Client: The target is an RNA polymerase sigma-70 region 2 domain-containing protein from Chryseobacterium.

Target sequence: MKTNSIRKYSDNELHLLIQKKNKTAFTLLYEYYGSMIYGLAMHALKSKELADEIVELTFIKVWDSIHLFKLQKKTFCMWLVGLFIATAQDYLESKNIEFVFKNSGFPSFTFEIIGEKAC

Starting antibody Fv: VH: QVQLVESGGGVVRPGRSLRLSCAASGFRYRLNPMNWVRQAPGKGLEWVAYIFPLINYTYYRDSVKGRFTISRDDSKNTLYLQMNSLRTEDTAVYYCARLRRGLSKYLEGGGDEDVWGLGTTVTVSS VL: DIVMTQSPLSLSVTPGEPASISCRSSQSLLTRDGNNALDWYLQKPGHSPQLLIYLGSNRYSGVPDRFSGSGSGTEYTLKISRVEAEDVGVYYCMQGFGIRYTFGQGTKLEIK

Predicted structure:
């Protein structure tokens, strides 16, 4: 398949191509959703350093875990946001960072950092 | 104070090699695809190469395929362009840049989507 | 590759007068979300390019409101309502709609 366009494909077509490890489809998905997820991360975490790490890990998990996406259960956007939330929780726990997750209704959610342990 | 600074330009004969570097500071380098764009003297802008940050994916204009190699070192926030088998047609100012795909509205929430360096000059002449 | 064609290639304008630059693409840049994937750049003499307009019509941060973009699909226009001396340089349209980025040939704007 050849493509001269970033937004030529639907999310459904992109996820199928990414399942087959199509690198171009992954870059298209990243370039489309990356800014949105980063914006959510900055709002939720209020830390550039945490947002950078967690956004990177989120999209690596998309590459590794796209086969788990079920279109009939939720939209790709909803699945991606859920993956971000889970990735953020796992990351903060792995760094021994204490937090409170507050979900005031999608898309309003935050990770309130209570304290950071000395390294 | 986002900054991209190119280096490694110079004057070389056809058939020789040069390696360009681009140091990034104040910029979310790790999360951004990066590009090289060139401009021949008195001519317009011409995209050269693209590198993706998360998986191994690079893409080139046809006239440089097989001769140029784009790479990145995320630990040093540095982009590279290895230019082999240089031709007189490769004479240009070379910019490193983050270019937009033109699809997303999330500029300020998503990061630095338009960042250019100052350029480094490559001259290929006999 | 998507070919971007600018017109005119050179433009001489009296200060305070309007200017208009057009850009045509060899295929539609209209996204399925209804956005126009076309950006405008200005390269001032001795400087690197700077973004002016994104998604066909949105002014980038810090760009004066005398700059405006319009158009859809394959035809796009950059307008400067009142040209000032600082607007001198070369204007490029660019598309990132395709995998390979392409630029128009450039339009040199000069002051009479």
């Amino acid at each position: 398949m050849k493509t001269n366009s970033i937004r030529k494909y639907s999310d459904n077509e992109l996820h199928l191509l990414i399942q087959k490890k199509n690198k171009t489809a992954f870059t298209l998905l990243y370039e489309y959703y990356g800014s949105m997820i980063y914006g959510l991360a900055m709002h939720a975490l209020k830390s550039k350093e945490l947002a950078d790490e967690i956004v990177e890990l989120t999209f690596i998990k998309v590459w590794d875990s796209i086969h788990l996406f079920k279109l009939q259960k939720k939209t790709f956007c909803m699945w991606l946001v859920g993956l971000f939330i889970a990735t953020a929780q796992d990351y903060l726990e792995s760094k021994n960072i204490e937090f409170v997750f507050k979900n005031s209704g999608f898309p309003s959610f935050t990770f309130e950092i209570i304290g950071e342990k000395a390294c | 104070q986002v900054q991209l600074v190119e280096s490694g330009g110079g004057v070389v004969r056809p058939g020789r090699s040069l390696r360009l570097s681009c140091a990034a500071s104040g910029f979310r380098y790790r999360l951004n695809p990066m590009n090289w764009v060139r401009q021949a003297p008195g001519k317009g802008l011409e995209w050269v190469a693209y590198i993706f940050p998360l998986i191994n994916y690079t893409y080139y204009r046809d006239s440089v395929k097989g001769r140029f190699t784009i790479s990145r070192d995320d630990s040093k926030n540095t982009l590279y362009l290895q230019m082999n088998s240089l031709r007189t047609e490769d004479t240009a100012v070379y910019y490193c840049a983050r270019l937009r795909r033109g699809l997303s509205k999330y500029l300020e929430g998503g990061g630095d989507e338009d960042v250019w360096g100052l350029g480094t000059t490559v001259t290929v002449s006999s | 590759d998507i070919v971007m064609t600018q017109s005119p290639l050179s433009l001489s304008v009296t200060p305070g007068e309007p200017a208009s630059i057009s850009c045509r693409s060899s295929q539609s840049l209209l996204t399925r979300d209804g956005n126009n994937a076309l950006d405008w750049y200005l390269q001032k003499p001795g400087h690197s390019p700077q973004l002016l307009i994104y998604l066909g019509s949105n002014r980038y941060s810090g760009v004066p409101d005398r700059f405006s973009g319009s158009g859809s699909g394959t035809e796009y226009t950059l307008k400067i309502s009142r040209v000032e001396a600082e607007d001198v340089g070369v204007y490029y349209c660019m598309q990132g709609f395709g995998i390979r980025y392409t630029f128009g040939q450039g339009t040199k704007l000069e002051i009479k």

Consultant: All structures and outcomes here are computed predictions, unconfirmed by experiment.

Client: Numbering each chain sequentially, with H: for heavy, L: for light and no prefix for the target, what does H: glycine 111 to leucine do?

Consultant: It scores above the start and becomes the working design. In CDR-H3, glycine only grazes the target's Tyr38, whereas leucine rests against both Gly34 and Tyr38. Its hydrophobic side chain probably fills space over that helix. H:Arg28 also gains a hydrogen bond to Tyr38, though it nears the like-charged Lys48.

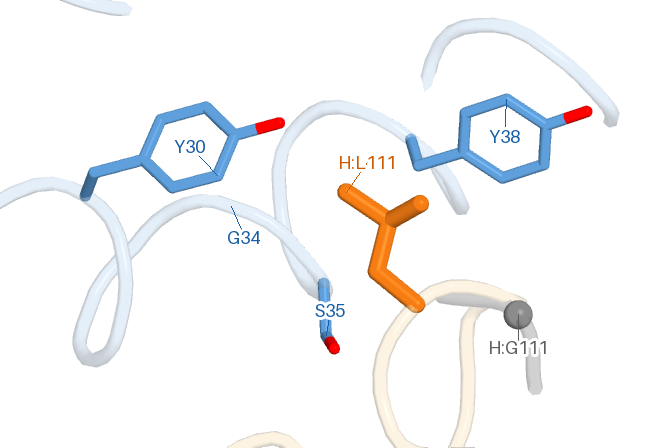
H: glycine 111 (gray) to leucine (orange), with target Gly34, Ser35 and Tyr38 in blue. Throughout, dashed lines are the polar contacts of just the one model drawn; the description keeps to bonds found in a majority of the models.

Client: And H: arginine 28 to phenylalanine?

Consultant: That variant is inferior by the score. This CDR-H1 arginine lies against Tyr38 and Asp52, hydrogen bonding to the tyrosine. Phenylalanine keeps only Asp52, a likely poor partner for a nonpolar ring. The H:Arg98 salt bridge to Glu31 also disappears.

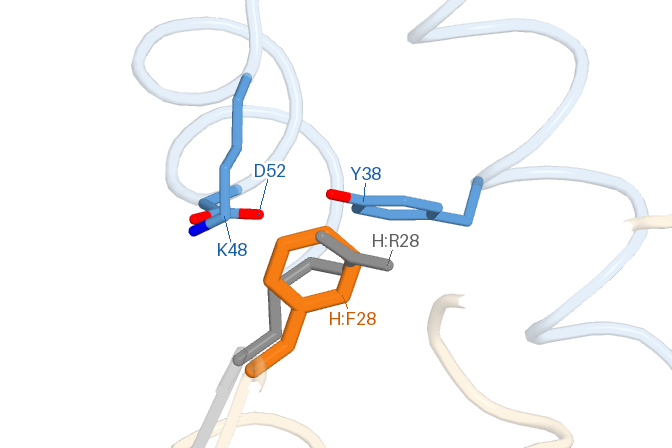
H: arginine 28 to phenylalanine, with target Tyr38, Lys48 and Asp52.

Client: What about H: tyrosine 57 to aspartate with H: leucine 103 to threonine?

Consultant: The pair scores far below the working design. H:Tyr57 in CDR-H2 covers Lys23, Thr24 and Thr27 and hydrogen bonds to Thr24, while H:Leu103 in CDR-H3 touches Ile6. Both swaps remove hydrophobic surface, but the variant cannot be placed reliably, and this result singles out neither.

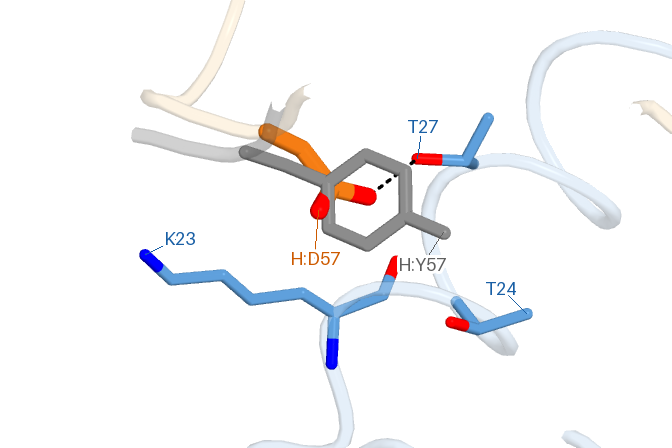
H: tyrosine 57 to aspartate, with target Lys23, Thr24 and Thr27.

Client: H: asparagine 56 to lysine, plus H: leucine 111 to valine?

Consultant: By the model, this is much less likely to bind. H:Asn56 makes a backbone hydrogen bond to Lys23, which another lysine might repel, and valine may fall short of Gly34 and Tyr38. Without a dependable structure, both ideas remain guesses.

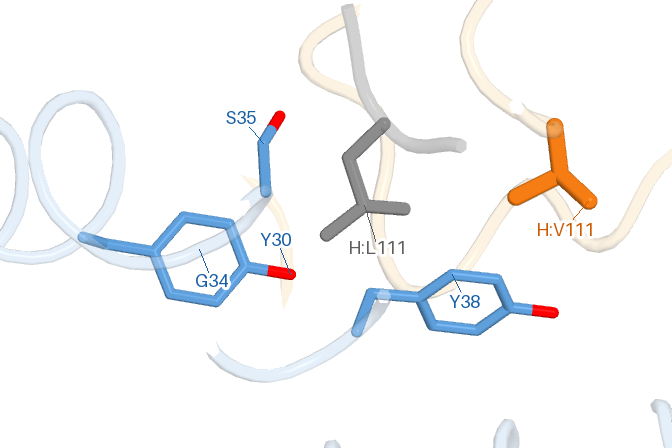
H: leucine 111 to valine, overlaid on the earlier pose, with target Gly34 and Tyr38.

Client: How about H: tyrosine 57 to leucine and H: leucine 111 to glutamine?

Consultant: They are far inferior by the score. The antibody sits differently: H:Leu57 meets Tyr38, Asp52, Val55 and Glu56 instead of the patch around Thr24, and H:Gln111 finds no lasting partner. Losing either the aromatic ring or the hydrophobic contact with Tyr38 could unsettle the original arrangement.

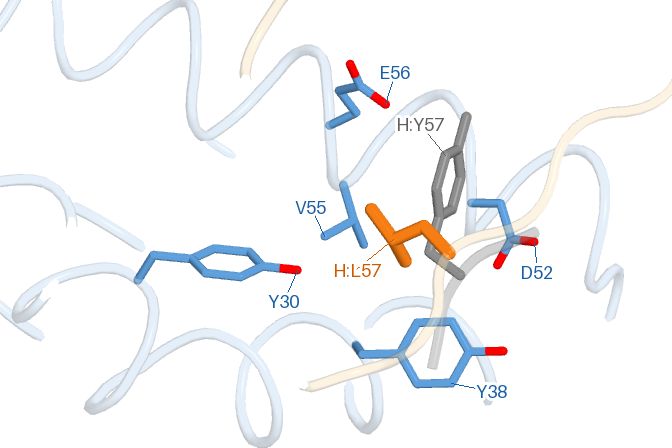
H: tyrosine 57 to leucine, the old binder overlaid on the new pose, with target Tyr38, Asp52, Val55 and Glu56.

Client: And H: leucine 103 to threonine alone?

Consultant: It falls far below the working design, with no trustworthy placement. Leucine's contact with Ile6 probably needs a longer, nonpolar side chain. This swap could by itself account for the drop when it accompanies aspartate at H:57.

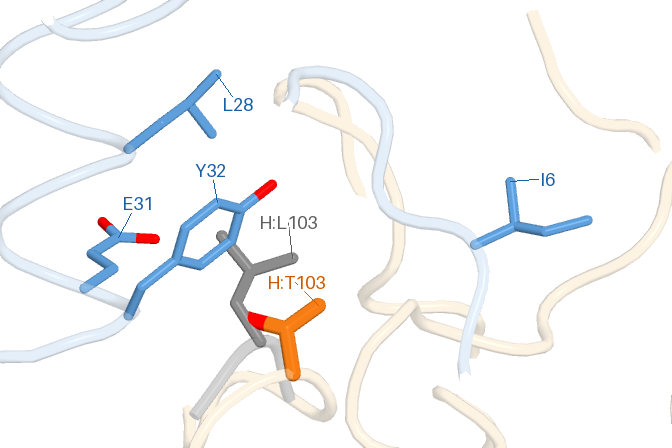
H: leucine 103 to threonine, with target Ile6, Leu28, Glu31 and Tyr32.

Client: What happens with H: arginine 101 to glutamate?

Consultant: Binding becomes much less likely, by the model. This CDR-H3 arginine forms a salt bridge with Glu31, which presumably repels glutamate. The antibody shifts, H:Glu101 settles by Asn22 and hydrogen bonds to Lys23 and Thr24, and H:Arg28 leaves Tyr38.

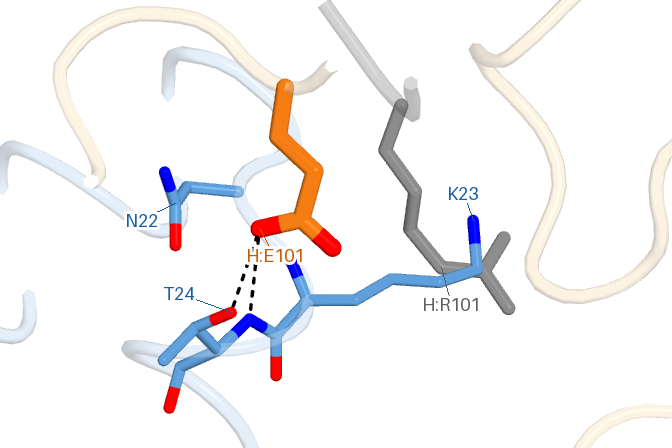
H: arginine 101 to glutamate, the old binder overlaid on the new pose, with target Asn22, Lys23 and Thr24.

Client: H: arginine 30 to glycine, together with H: glycine 110 to serine?

Consultant: This variant scores far below the working design. H:Arg30 in CDR-H1 pairs with Glu53 and Glu56, and H:Gly110 merely brushes Tyr38. Losing those salt bridges is a plausible cause, but the new structure is too uncertain to read, and serine may contribute.

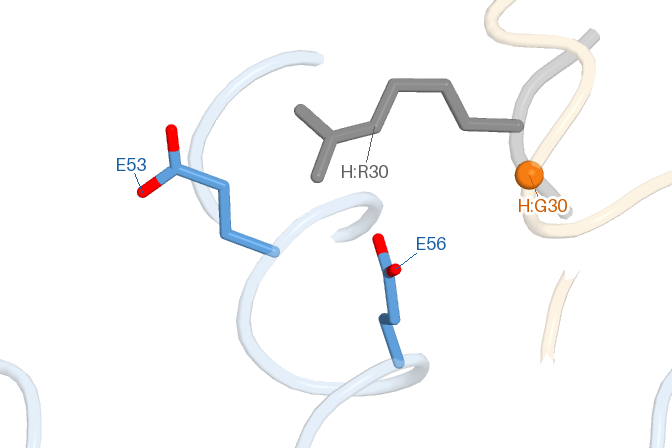
H: arginine 30 to glycine, with target Glu53 and Glu56.

Client: What of H: leucine 31 to isoleucine with H: tyrosine 57 to arginine?

Consultant: By the score it is greatly inferior, and no convincing arrangement emerges. H:Leu31 nestles among Tyr38, Asp52, Val55 and Glu56, its backbone hydrogen bonded to Tyr30. Isoleucine's earlier branching might fit badly there, or arginine might be repelled by Lys23, which the tyrosine touches.

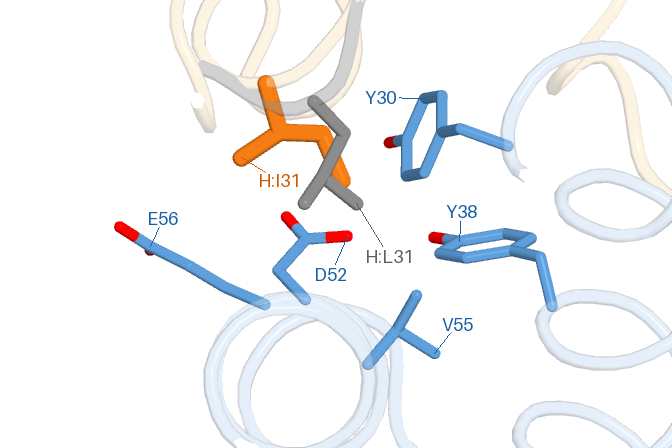
H: leucine 31 to isoleucine, overlaid on the earlier pose, with target Tyr30, Tyr38, Asp52, Val55 and Glu56.

Client: And H: serine 104 to glycine?

Consultant: The model rates it less likely to bind. This CDR-H3 serine touches Tyr32 and hydrogen bonds to its backbone. Glycine holds no stable contact and may loosen the loop, where H:Arg98 loses its salt bridge to Glu31.

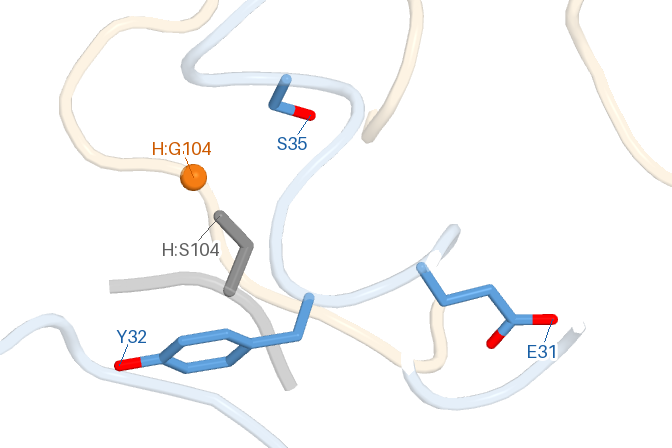
H: serine 104 to glycine, with target Glu31, Tyr32 and Ser35.

Client: What about H: glycine 102 to arginine with L: leucine 30 to valine?

Consultant: The pair is superior by the score, and both join H:Leu111 in the working design. H:Arg102 skims Arg7, where glycine has no steady partner. In CDR-L1, leucine's faint touch on Arg7 gives way to a hydrogen bond from valine's backbone to Lys8.

Nearby, H:Leu103 reaches Arg7, while L:Gln27 and L:Arg32 hydrogen bond to the backbones of Asn4 and Arg7, respectively. Lost are the H:Arg98 salt bridge, H:Leu111's contact with Gly34 and L:Asp33's bond to Tyr32. A closer fit along the target's N-terminal stretch may explain the gain, but neither swap can be credited alone.

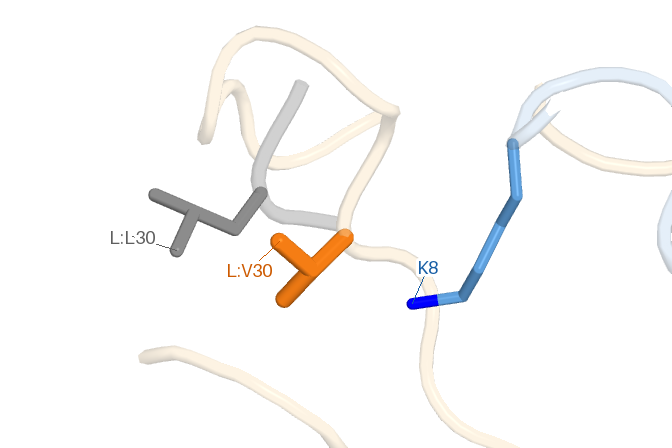
L: leucine 30 to valine, with target Lys8.

Client: How does L: glycine 98 to glutamate fare?

Consultant: It scores below the new working design. Glycine in CDR-L3 hardly reaches Arg7, while glutamate touches and hydrogen bonds to Asn4. However, L:Gln27 loses its own bond there, H:Leu103 leaves Arg7 and H:Tyr57 no longer rests on Thr24. The added contact seems to cost more than it brings.

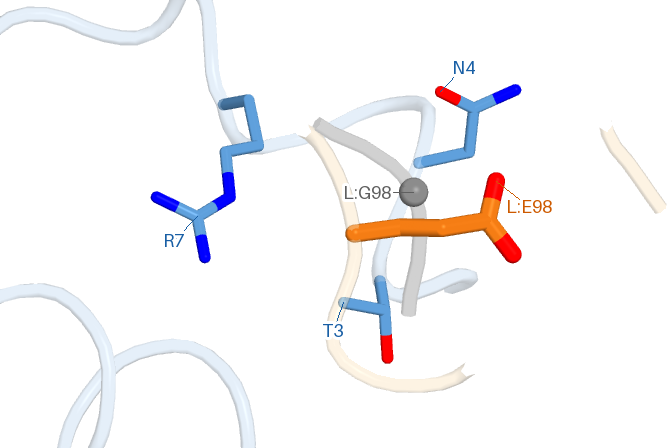
L: glycine 98 to glutamate, with target Thr3, Asn4 and Arg7.

Client: H: tyrosine 57 to aspartate, now with L: tyrosine 101 to arginine?

Consultant: That combination is less likely to bind, by the model. Aspartate gives up Thr24, stays against Lys23, forms a salt bridge with Lys2 and hydrogen bonds to Thr27. L:Arg101 pairs with Glu31, where tyrosine has no consistent contact. Other CDR-H2 contacts appear too, but CDR-H1 loses salt bridges to Asp52 and Glu53 and H:Leu31's contact with Tyr38, which may outweigh the gains.

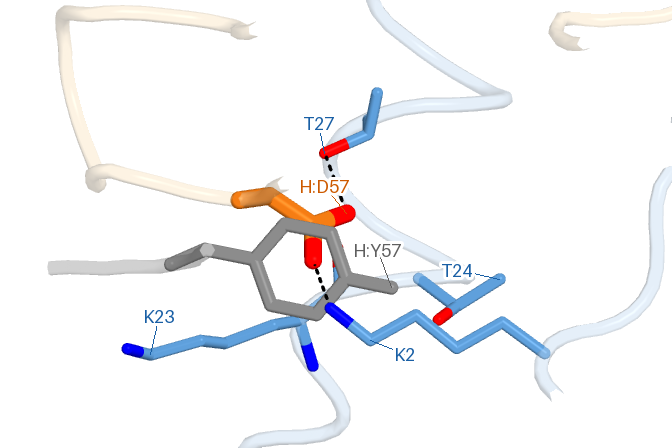
H: tyrosine 57 to aspartate, with target Lys2, Lys23, Thr24 and Thr27.

Client: And L: arginine 32 to serine?

Consultant: The swap is inferior by the score. This CDR-L1 arginine forms a salt bridge with Asp11, lies along Lys8, Ser10 and Tyr32, and hydrogen bonds to Tyr32 and the backbones of Arg7 and Tyr9. Serine only grazes Lys8 and Tyr9, apparently lacking the reach and charge. Neighbouring contacts with Asn4 and Arg7 go too.

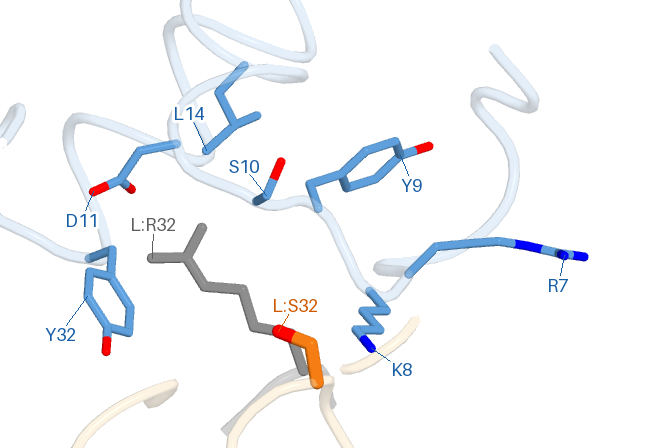
L: arginine 32 to serine, with target Arg7, Lys8, Tyr9, Asp11 and Tyr32.

Client: Which design is best overall?

Consultant: The one carrying H:Leu111, H:Arg102 and L:Val30. It scores far above the start, with moderate confidence in its predicted interface.

Final sequence: VH: QVQLVESGGGVVRPGRSLRLSCAASGFRYRLNPMNWVRQAPGKGLEWVAYIFPLINYTYYRDSVKGRFTISRDDSKNTLYLQMNSLRTEDTAVYYCARLRRRLSKYLEGGLDEDVWGLGTTVTVSS VL: DIVMTQSPLSLSVTPGEPASISCRSSQSLVTRDGNNALDWYLQKPGHSPQLLIYLGSNRYSGVPDRFSGSGSGTEYTLKISRVEAEDVGVYYCMQGFGIRYTFGQGTKLEIK

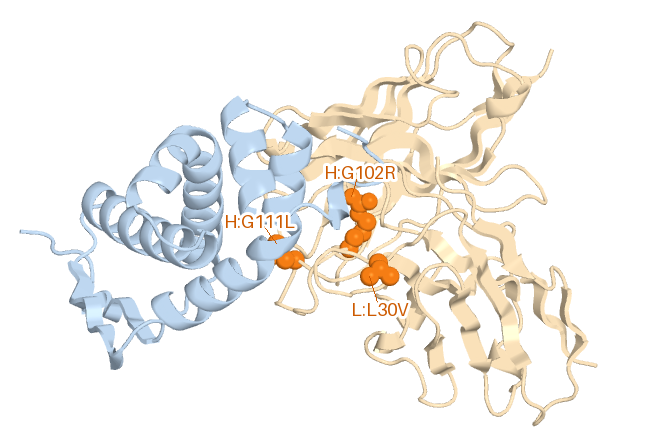
The final complex, target pale blue and binder pale orange, with side chains changed from the start as orange spheres.

Client: So what does this target want from a binder?

Consultant: The predictions favor arginines facing its acidic residues: H:101 at Glu31, L:32 at Asp11, H:28 at Asp52 and, on paired evidence only, H:30 at Glu53 and Glu56. They favor leucine at H:111 against Tyr38 and at H:103 near Arg7 and Tyr32, plus hydrogen-bonding serine at H:104. Aromatic H:Tyr57, hydrophobic H:Leu31 and polar H:Asn56 look worth keeping, though none is changed alone, as does H:Arg102 together with L:Val30.

They argue against acid at H:101, a small polar residue at H:103, and new contacts that displace established ones.